# Reading an antibody interface on a single-stranded DNA-binding protein

The surface this antibody covers is a stretch of β-strands and neighbouring loops on a single-stranded DNA-binding protein from Bacteroidales. It offers aromatic side chains among charged and polar ones. The binder is an Fv, made of heavy-chain (HC) and light-chain (LC) variable domains.

Target sequence: MENWVNKVELRGNVGFDPKLISLEDGGSFIRFSLATNETFKNRKGELHEETVWHNIIAWNGKNIPDFSQIKKGSYLHVTGRIKSVQYQTKSGTERHTYEIIAVSIKLLDRESLE

Starting design: VH: EVKLLESGPGLVQPSQTLSLTCTVSGFSLSDYAMSWVRQPPGKGLEWIAAINPFGEIEYNSALKSRLSINRDTSKSQVFLKMNSLQTEDTAIYFCTRDLGPGHFAYWGPGTMVTVSS VL: DIQMTQSPPSLSASLGDKVTITCQASQDVDKLLAWYQQKPGKAPRQLIRYATLRALGTPSRFSGSGSGRDFSFSISNVASEDIASYYCLQSYSGETFGAGTKLEIK

Predicted starting complex, target first:
Amino acid sequence: MENWVNKVELRGNVGFDPKLISLEDGGSFIRFSLATNETFKNRKGELHEETVWHNIIAWNGKNIPDFSQIKKGSYLHVTGRIKSVQYQTKSGTERHTYEIIAVSIKLLDRESLE
Amino acid sequence: EVKLLESGPGLVQPSQTLSLTCTVSGFSLSDYAMSWVRQPPGKGLEWIAAINPFGEIEYNSALKSRLSINRDTSKSQVFLKMNSLQTEDTAIYFCTRDLGPGHFAYWGPGTMVTVSS
Amino acid sequence: DIQMTQSPPSLSASLGDKVTITCQASQDVDKLLAWYQQKPGKAPRQLIRYATLRALGTPSRFSGSGSGRDFSFSISNVASEDIASYYCLQSYSGETFGAGTKLEIK
């Protein structure tokens, strides 16, 4: 039993061609962006659409499909955990961002979802 | 309010390099992908390049060897460079906010670029 | 690269007609196909995404169908404001627009 929880659940489309990264130690991972959309009404009653882009990292694993199956436009259900990342810009300014480390990825067919 | 505005040189000569700027307001480039699309006079649309919030880039494969896209998020600007211009590069150039595959919901008014000797 | 063959290049319709425009992809693009409307002198406007899903604000008389390589876009009850060029766009590999279809009202 864990004393804390770090869990994310997303459903969306892969935004750009994924990148397959091979490491010197023989490991590999896939990195891709996932776009999720939400429709809502503002206070004036006007319909708006909000899009959020997520940075997904996935290692090979039991619940991770063959990386070749993950392509731009793939409709995915992703579960994972948030990882905070700090890096420096070329000017030396520190920036803070988030990655999603995938635990499970399922390829979805839009026709199977109503 | 989301606004996009392209700016560029208007007239350029063949073999020169095109430099275009898209200035945006109402949103952060660190949150949204951006694309460039062009349209020759009287002709159809052609996608050129895109950059996502994480700095990842895609190019139209037919143009890739001549293209460079980058951005300055602190100035709310996206840049497109195209080398070795030819007359067939004459077009209106649009920037657009990319909300996912094929989802170009917000467009600038476009800027005309004429490549002529 | 994926090529999109859009037909017809132009068409003329009467008010109230139903018109259909097709796009054929050179390879399977799943449902990653959108339809855009462009009025003269204006930037394009998305009408349909994912082959069948109307974009926000798209009137119900616009519809799309298909998957894989063969796609159709229809306008029922054509109105004068529908005078425009229409483009399909595949997003499976890069982004490729069809050549466009110019709609005129006779």

Nothing here is measured in a laboratory: every structure and every effect on binding is computed. Numbering runs sequentially along each chain and follows no antibody scheme. Binder residues carry HC or LC, and unprefixed residues belong to the target. Each mutant is made from, and compared with, the best design so far, called the template.

## The heavy-chain loops and the strand face

Q: HC Asp98, in CDR-H3, only grazes Phe16 and Trp53. Is the HC D98H mutant predicted to be a stronger binder?

A: No, it is predicted to bind about as well, and the template stays. The histidine rests against Trp53 and HC Tyr32 engages Glu50 and Thr51, but HC His103 loses its hydrogen bond to Glu49. Gains and losses may cancel.

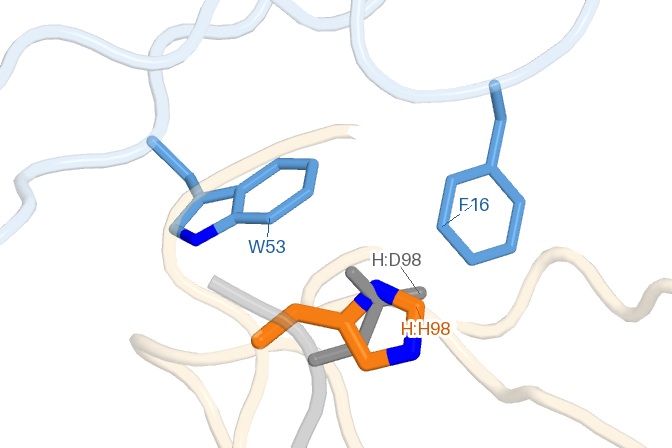
HC D98H beside target Phe16 and Trp53, with the old side chain in gray, the new one in orange and target residues in blue. The close-ups each come from a single predicted structure, whose polar contacts are dashed; the text goes by what most predictions agree on, which may be fewer bonds.

Q: HC Ala33, in CDR-H1, lies against Trp53. Does HC A33S lose or gain predicted affinity?

A: It loses predicted affinity and is set aside. The model cannot place the complex reliably, so there are no new contacts to read. A hydroxyl may be unwelcome so close to the indole ring.

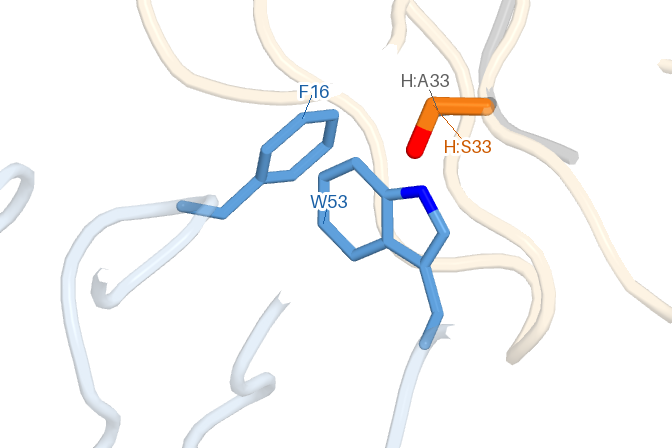
HC A33S with target Phe16 and Trp53.

Q: HC Glu56, in CDR-H2, leans on Lys19 and forms a salt bridge with Arg31. Can you tell me whether HC E56D improves or worsens modelled binding?

A: It improves it in the model, and the mutant becomes the template. Aspartate pairs with both Lys19 and Arg31, so the shorter side chain probably places its charge better between them. Elsewhere, HC Asp98 gains a backbone hydrogen bond to Trp53, and LC Thr52 bonds to Glu114.

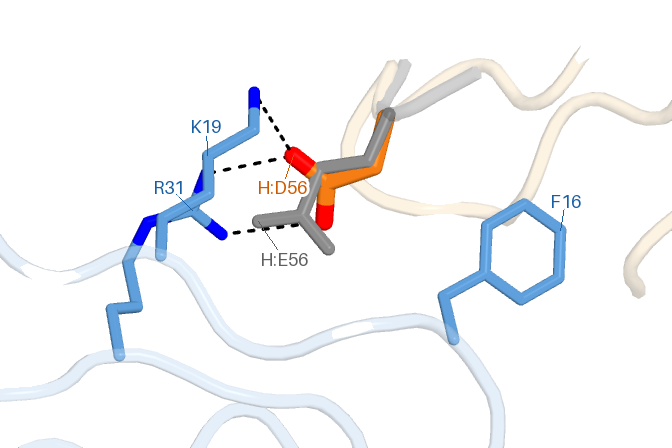
HC E56D with target Phe16, Lys19 and Arg31.

## The light-chain rim and the area around Phe16

Q: LC Asp30, in CDR-L1, makes a salt bridge with Arg110. Does LC D30G do anything to predicted binding?

A: Not really; the prediction is neutral, and the aspartate stays. Glycine makes no lasting contact, and the bond from LC Thr52 to Glu114 also goes. Ion pairs at a rim are often worth little, because water competes for both partners.

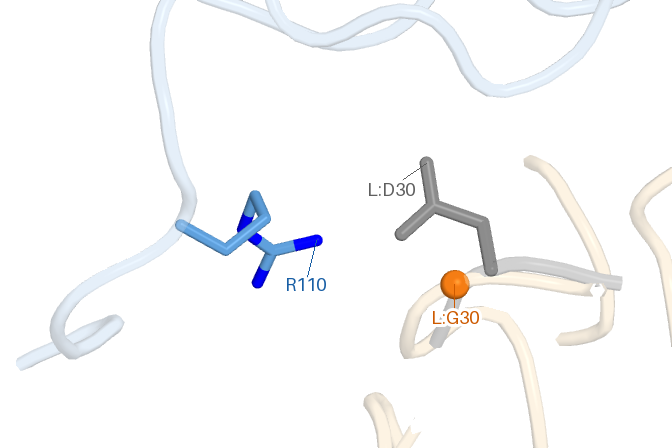
LC D30G with target Arg110.

Q: HC Asn52, in CDR-H2, sits against Phe16. True or false: HC N52R and the template are predicted to bind about equally?

A: False; the mutant is predicted to bind far worse and is dropped. No trustworthy arrangement of the complex emerges. A long, charged side chain may simply not fit here.

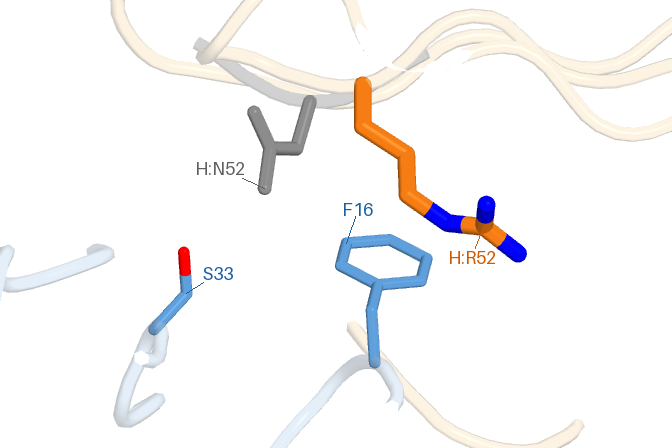
HC N52R with target Phe16 and Ser33.

Q: HC Asp98 now holds Trp53 through a backbone hydrogen bond. Is HC D98L a stronger binder in the model?

A: Yes, it is predicted to be stronger, and it becomes the template, together with HC E56D. Leucine keeps the backbone bond and reaches Phe16, while LC Leu53 settles against Glu114. A nonpolar residue probably suits these aromatic neighbours better than aspartate or histidine.

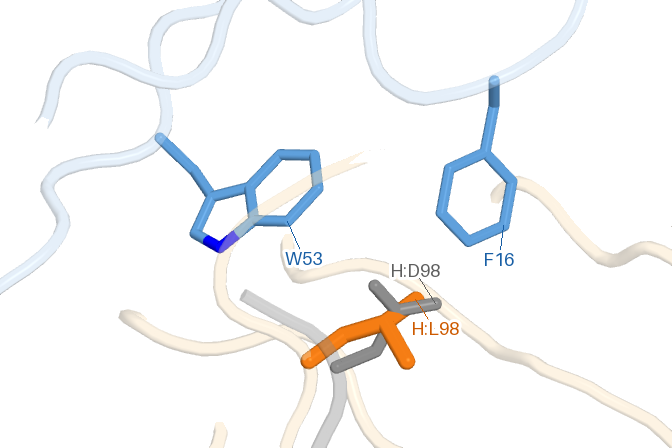
HC D98L with target Phe16 and Trp53.

Q: LC Ser91, in CDR-L3, just brushes Lys72. Does LC S91A lose or gain affinity in the calculation?

A: Neither gain nor loss is predicted, so the serine stays. Alanine brushes Lys72 just as lightly, suggesting that the hydroxyl matters little. HC Asn52 gains a hydrogen bond to Ser33, while LC Tyr92 lets go of Lys71 and LC Leu53 of Glu114.

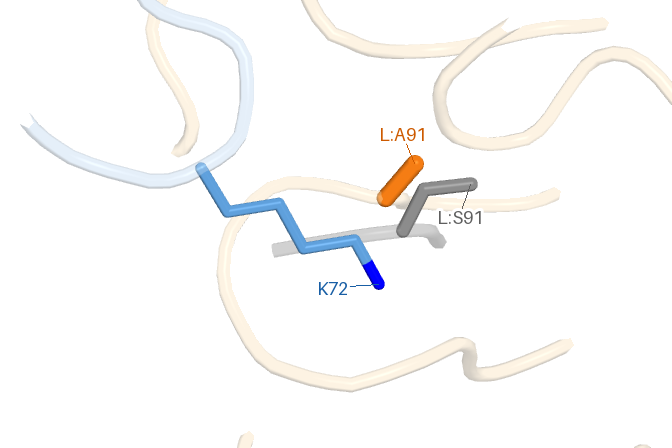
LC S91A with target Lys72.

## CDR-H2 against the aromatic patch

Q: Return to HC Asn52, resting on Phe16. Does HC N52V improve or worsen predicted binding?

A: It worsens the prediction greatly and is not kept. Valine still touches Phe16, and the scattered changes elsewhere, including a salt bridge from HC Arg97 to Glu50, do not explain the drop. The loop may need asparagine's polar amide, or may tolerate branching near the backbone poorly.

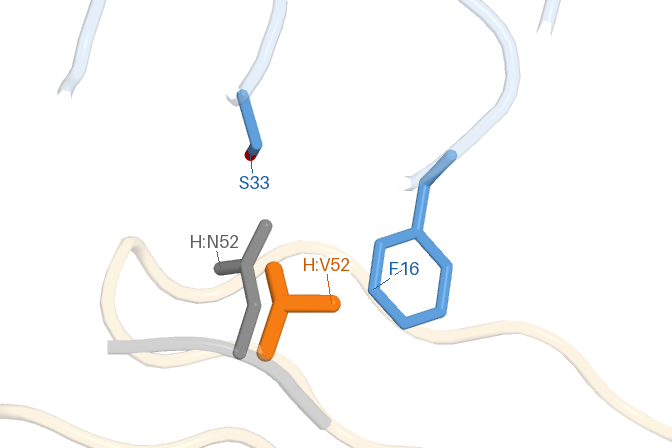
HC N52V with target Phe16 and Ser33.

Q: HC Phe54, in CDR-H2, spreads across Ser33, Trp53, His54 and Asn55. Does HC F54Q do anything to modelled binding?

A: Yes, it weakens modelled binding, and phenylalanine stays. Glutamine retains only Asn55, and HC Leu98 slips off Phe16. A flexible polar chain probably cannot cover the strand as a flat ring does.

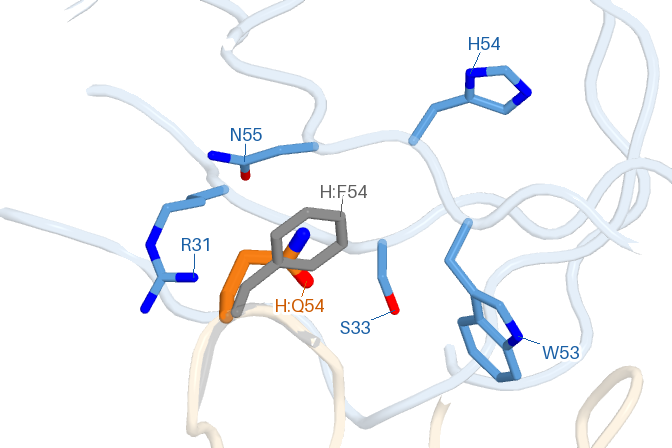
HC F54Q with target Arg31, Ser33, Trp53, His54 and Asn55.

Q: HC Ile51, in CDR-H2, has only marginal contact with Phe16. True or false: HC I51V and the template have about equal predicted affinity?

A: True, they are computed to bind about equally, and the template is unchanged. Valine is just as marginal, and the other contacts hold. Trimming a side chain so little involved with the target seems to cost nothing.

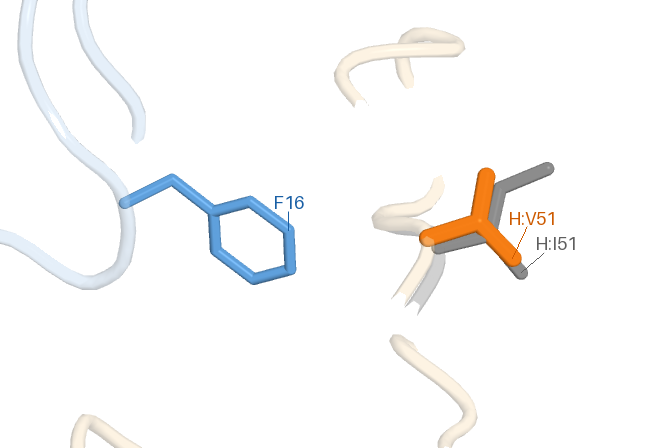
HC I51V with target Phe16.

Q: Consider again HC Asn52 and its contact with Phe16. Is HC N52W predicted to be a stronger binder?

A: No, it is predicted to be a far weaker one and is discarded. Tryptophan reaches Gly15, Phe16, Trp53 and Lys72, but HC Ala33 and HC Ala50 lose Phe16. The large ring apparently displaces its neighbours, so a wider reach need not mean a better fit. With arginine and valine also faring badly, this position seems to need asparagine's particular size and polarity.

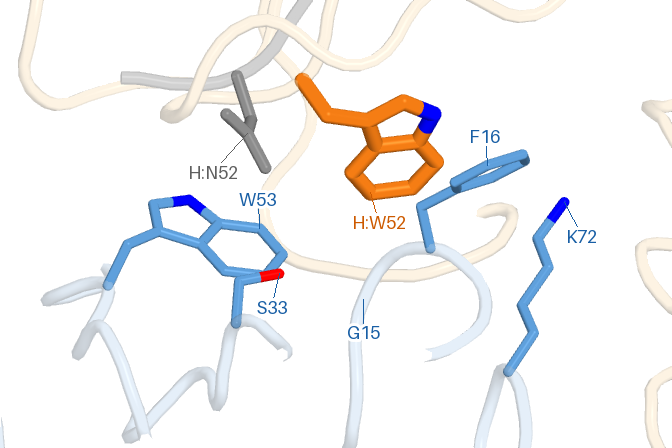
HC N52W with target Gly15, Phe16, Ser33, Trp53 and Lys72.

Q: HC Pro53, in CDR-H2, lies against the target's Trp53. Does HC P53E lose or gain predicted affinity?

A: It loses a great deal of predicted affinity, and proline stays. Glutamate still meets Trp53, but HC Ala33 and HC Phe54 come away from that ring, and HC Ala33 leaves Phe16 too. Proline's rigid backbone probably holds the loop in shape for its neighbours.

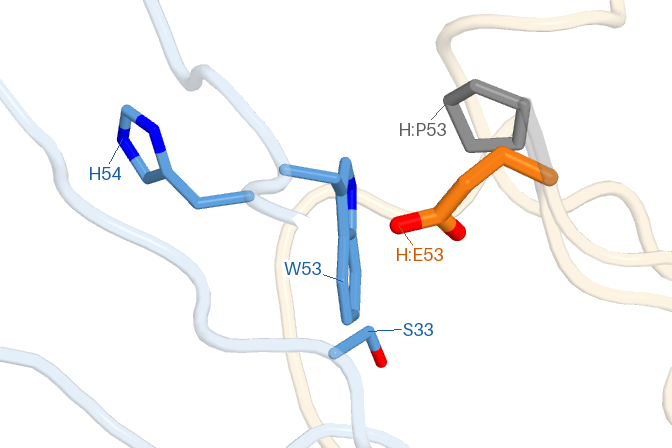
HC P53E with target Ser33, Trp53 and His54.

Q: Start once more from HC Pro53 on Trp53. Does HC P53H improve or worsen binding in the model?

A: It worsens modelled binding sharply and is dropped. Histidine touches Trp53 and hydrogen-bonds to Asn55, yet HC Phe54 loses Trp53 and His54. Both replacements of this proline disturb the phenylalanine next door, which supports a role in shaping the loop.

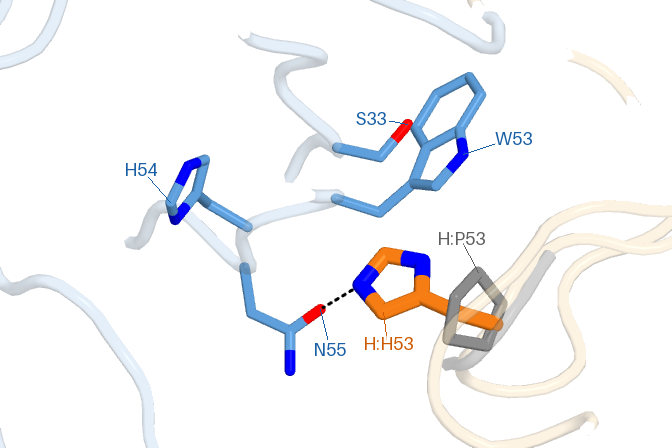
HC P53H with target Ser33, Trp53, His54 and Asn55.

## Around the aromatic patch and out to its edges

Q: HC Leu98 touches Phe16 and makes a backbone hydrogen bond to Trp53. Does HC L98P do anything to predicted binding?

A: Not really; it is computed to be neutral, and leucine stays. Proline gives up both interactions and only skims Trp53, while HC Tyr32 and HC Arg97 engage Glu50. Those contacts may compensate, or being nonpolar may matter more here than any particular contact.

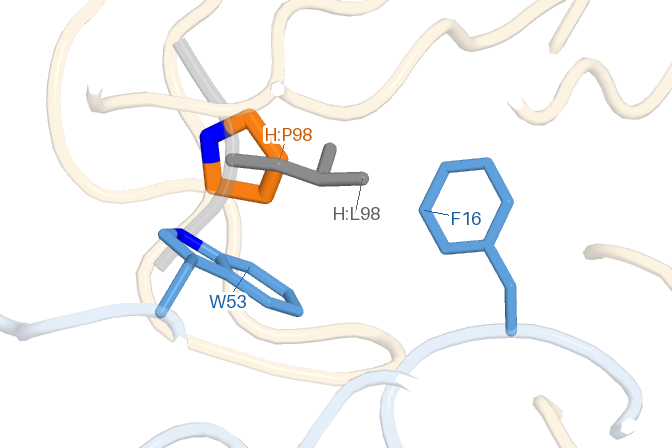
HC L98P with target Phe16 and Trp53.

Q: LC Lys31, in CDR-L1, forms a salt bridge with Glu111. True or false: LC K31F and the template bind about equally in the model?

A: True, the predictions are about equal, so lysine remains. Phenylalanine lies against Arg110, and LC Tyr50 shifts from Arg110 to Leu113. Hydrogen bonds from CDR-L3 to Lys71 and Lys72 are lost. This rim seems to accept different arrangements.

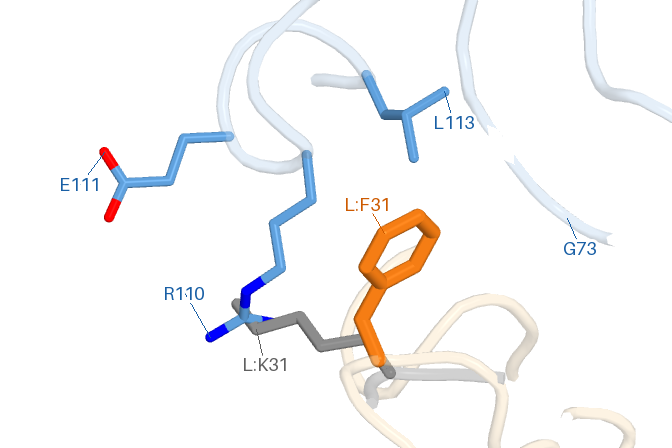
LC K31F with target Gly73, Arg110, Glu111 and Leu113.

Q: Go back to HC Phe54, covering Ser33, Trp53, His54 and Asn55. Is HC F54M predicted to be a stronger binder?

A: No, it is predicted to be weaker and is not kept. Methionine holds Ser33 and Asn55 but misses Trp53 and His54, and HC Leu98 loses its backbone bond to Trp53. Taken with glutamine, this suggests that the ring's shape matters and hydrophobicity alone is not enough.

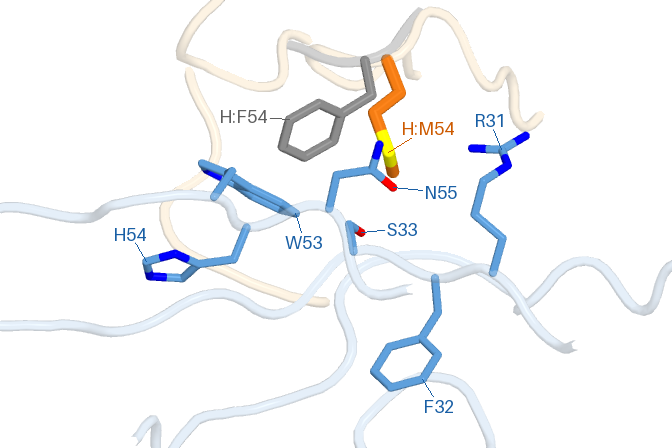
HC F54M with target Arg31, Phe32, Ser33, Trp53, His54 and Asn55.

Q: HC His103, in CDR-H3, makes only faint contact with Glu49 in the current template. Does HC H103I lose or gain predicted affinity?

A: It gains predicted affinity and becomes the template. Isoleucine has no persistent contact with the target, so the contacts do not explain the gain. An effect on the loop's own shape or packing is possible.

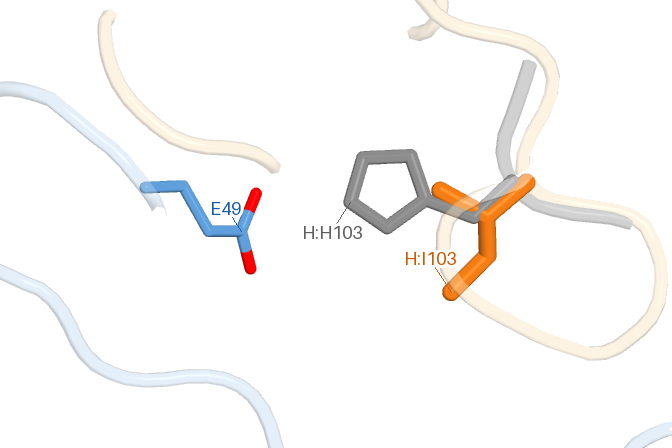
HC H103I with target Glu49.

## The interface as a whole

The best design carries HC E56D+D98L+H103I with the light chain unchanged. It is predicted to bind far better than the starting design, and its interface is modelled with confidence.

Final design: VH: EVKLLESGPGLVQPSQTLSLTCTVSGFSLSDYAMSWVRQPPGKGLEWIAAINPFGDIEYNSALKSRLSINRDTSKSQVFLKMNSLQTEDTAIYFCTRLLGPGIFAYWGPGTMVTVSS VL: DIQMTQSPPSLSASLGDKVTITCQASQDVDKLLAWYQQKPGKAPRQLIRYATLRALGTPSRFSGSGSGRDFSFSISNVASEDIASYYCLQSYSGETFGAGTKLEIK

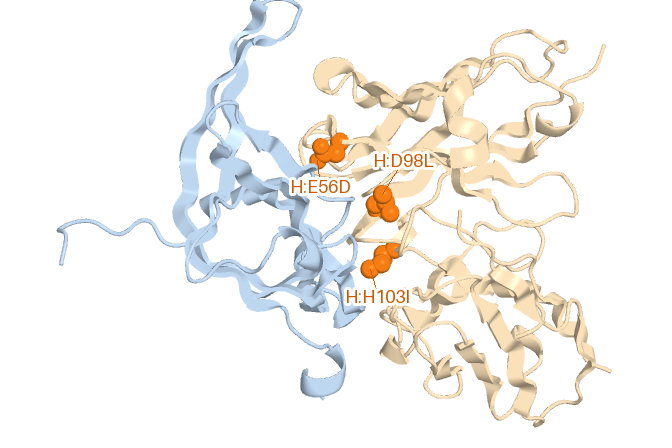
The whole final complex, with the target in pale blue, the binder in pale orange and the side chains that differ from the start as orange spheres.

So what does this target want? The predictions favor a close fit around Phe16 and Trp53, with a small nonpolar alanine at HC 33, asparagine at HC 52, rigid proline at HC 53 and an aromatic ring at HC 54. They favor a short acidic side chain at HC 56 facing Lys19 and Arg31, a nonpolar residue at HC 98, and isoleucine over histidine at HC 103 for reasons that remain unclear.

HC Glu58 and LC Glu95 pair with Lys72, and LC Arg49 with Glu49, though no mutant tests their worth. HC 51 and LC 30, 31 and 91 tolerate the replacements tried. The predictions argue against a hydroxyl at HC 33, bulk or branching at HC 52, loss of the proline at HC 53 and a flexible chain at HC 54, even when the newcomer makes fresh contacts of its own.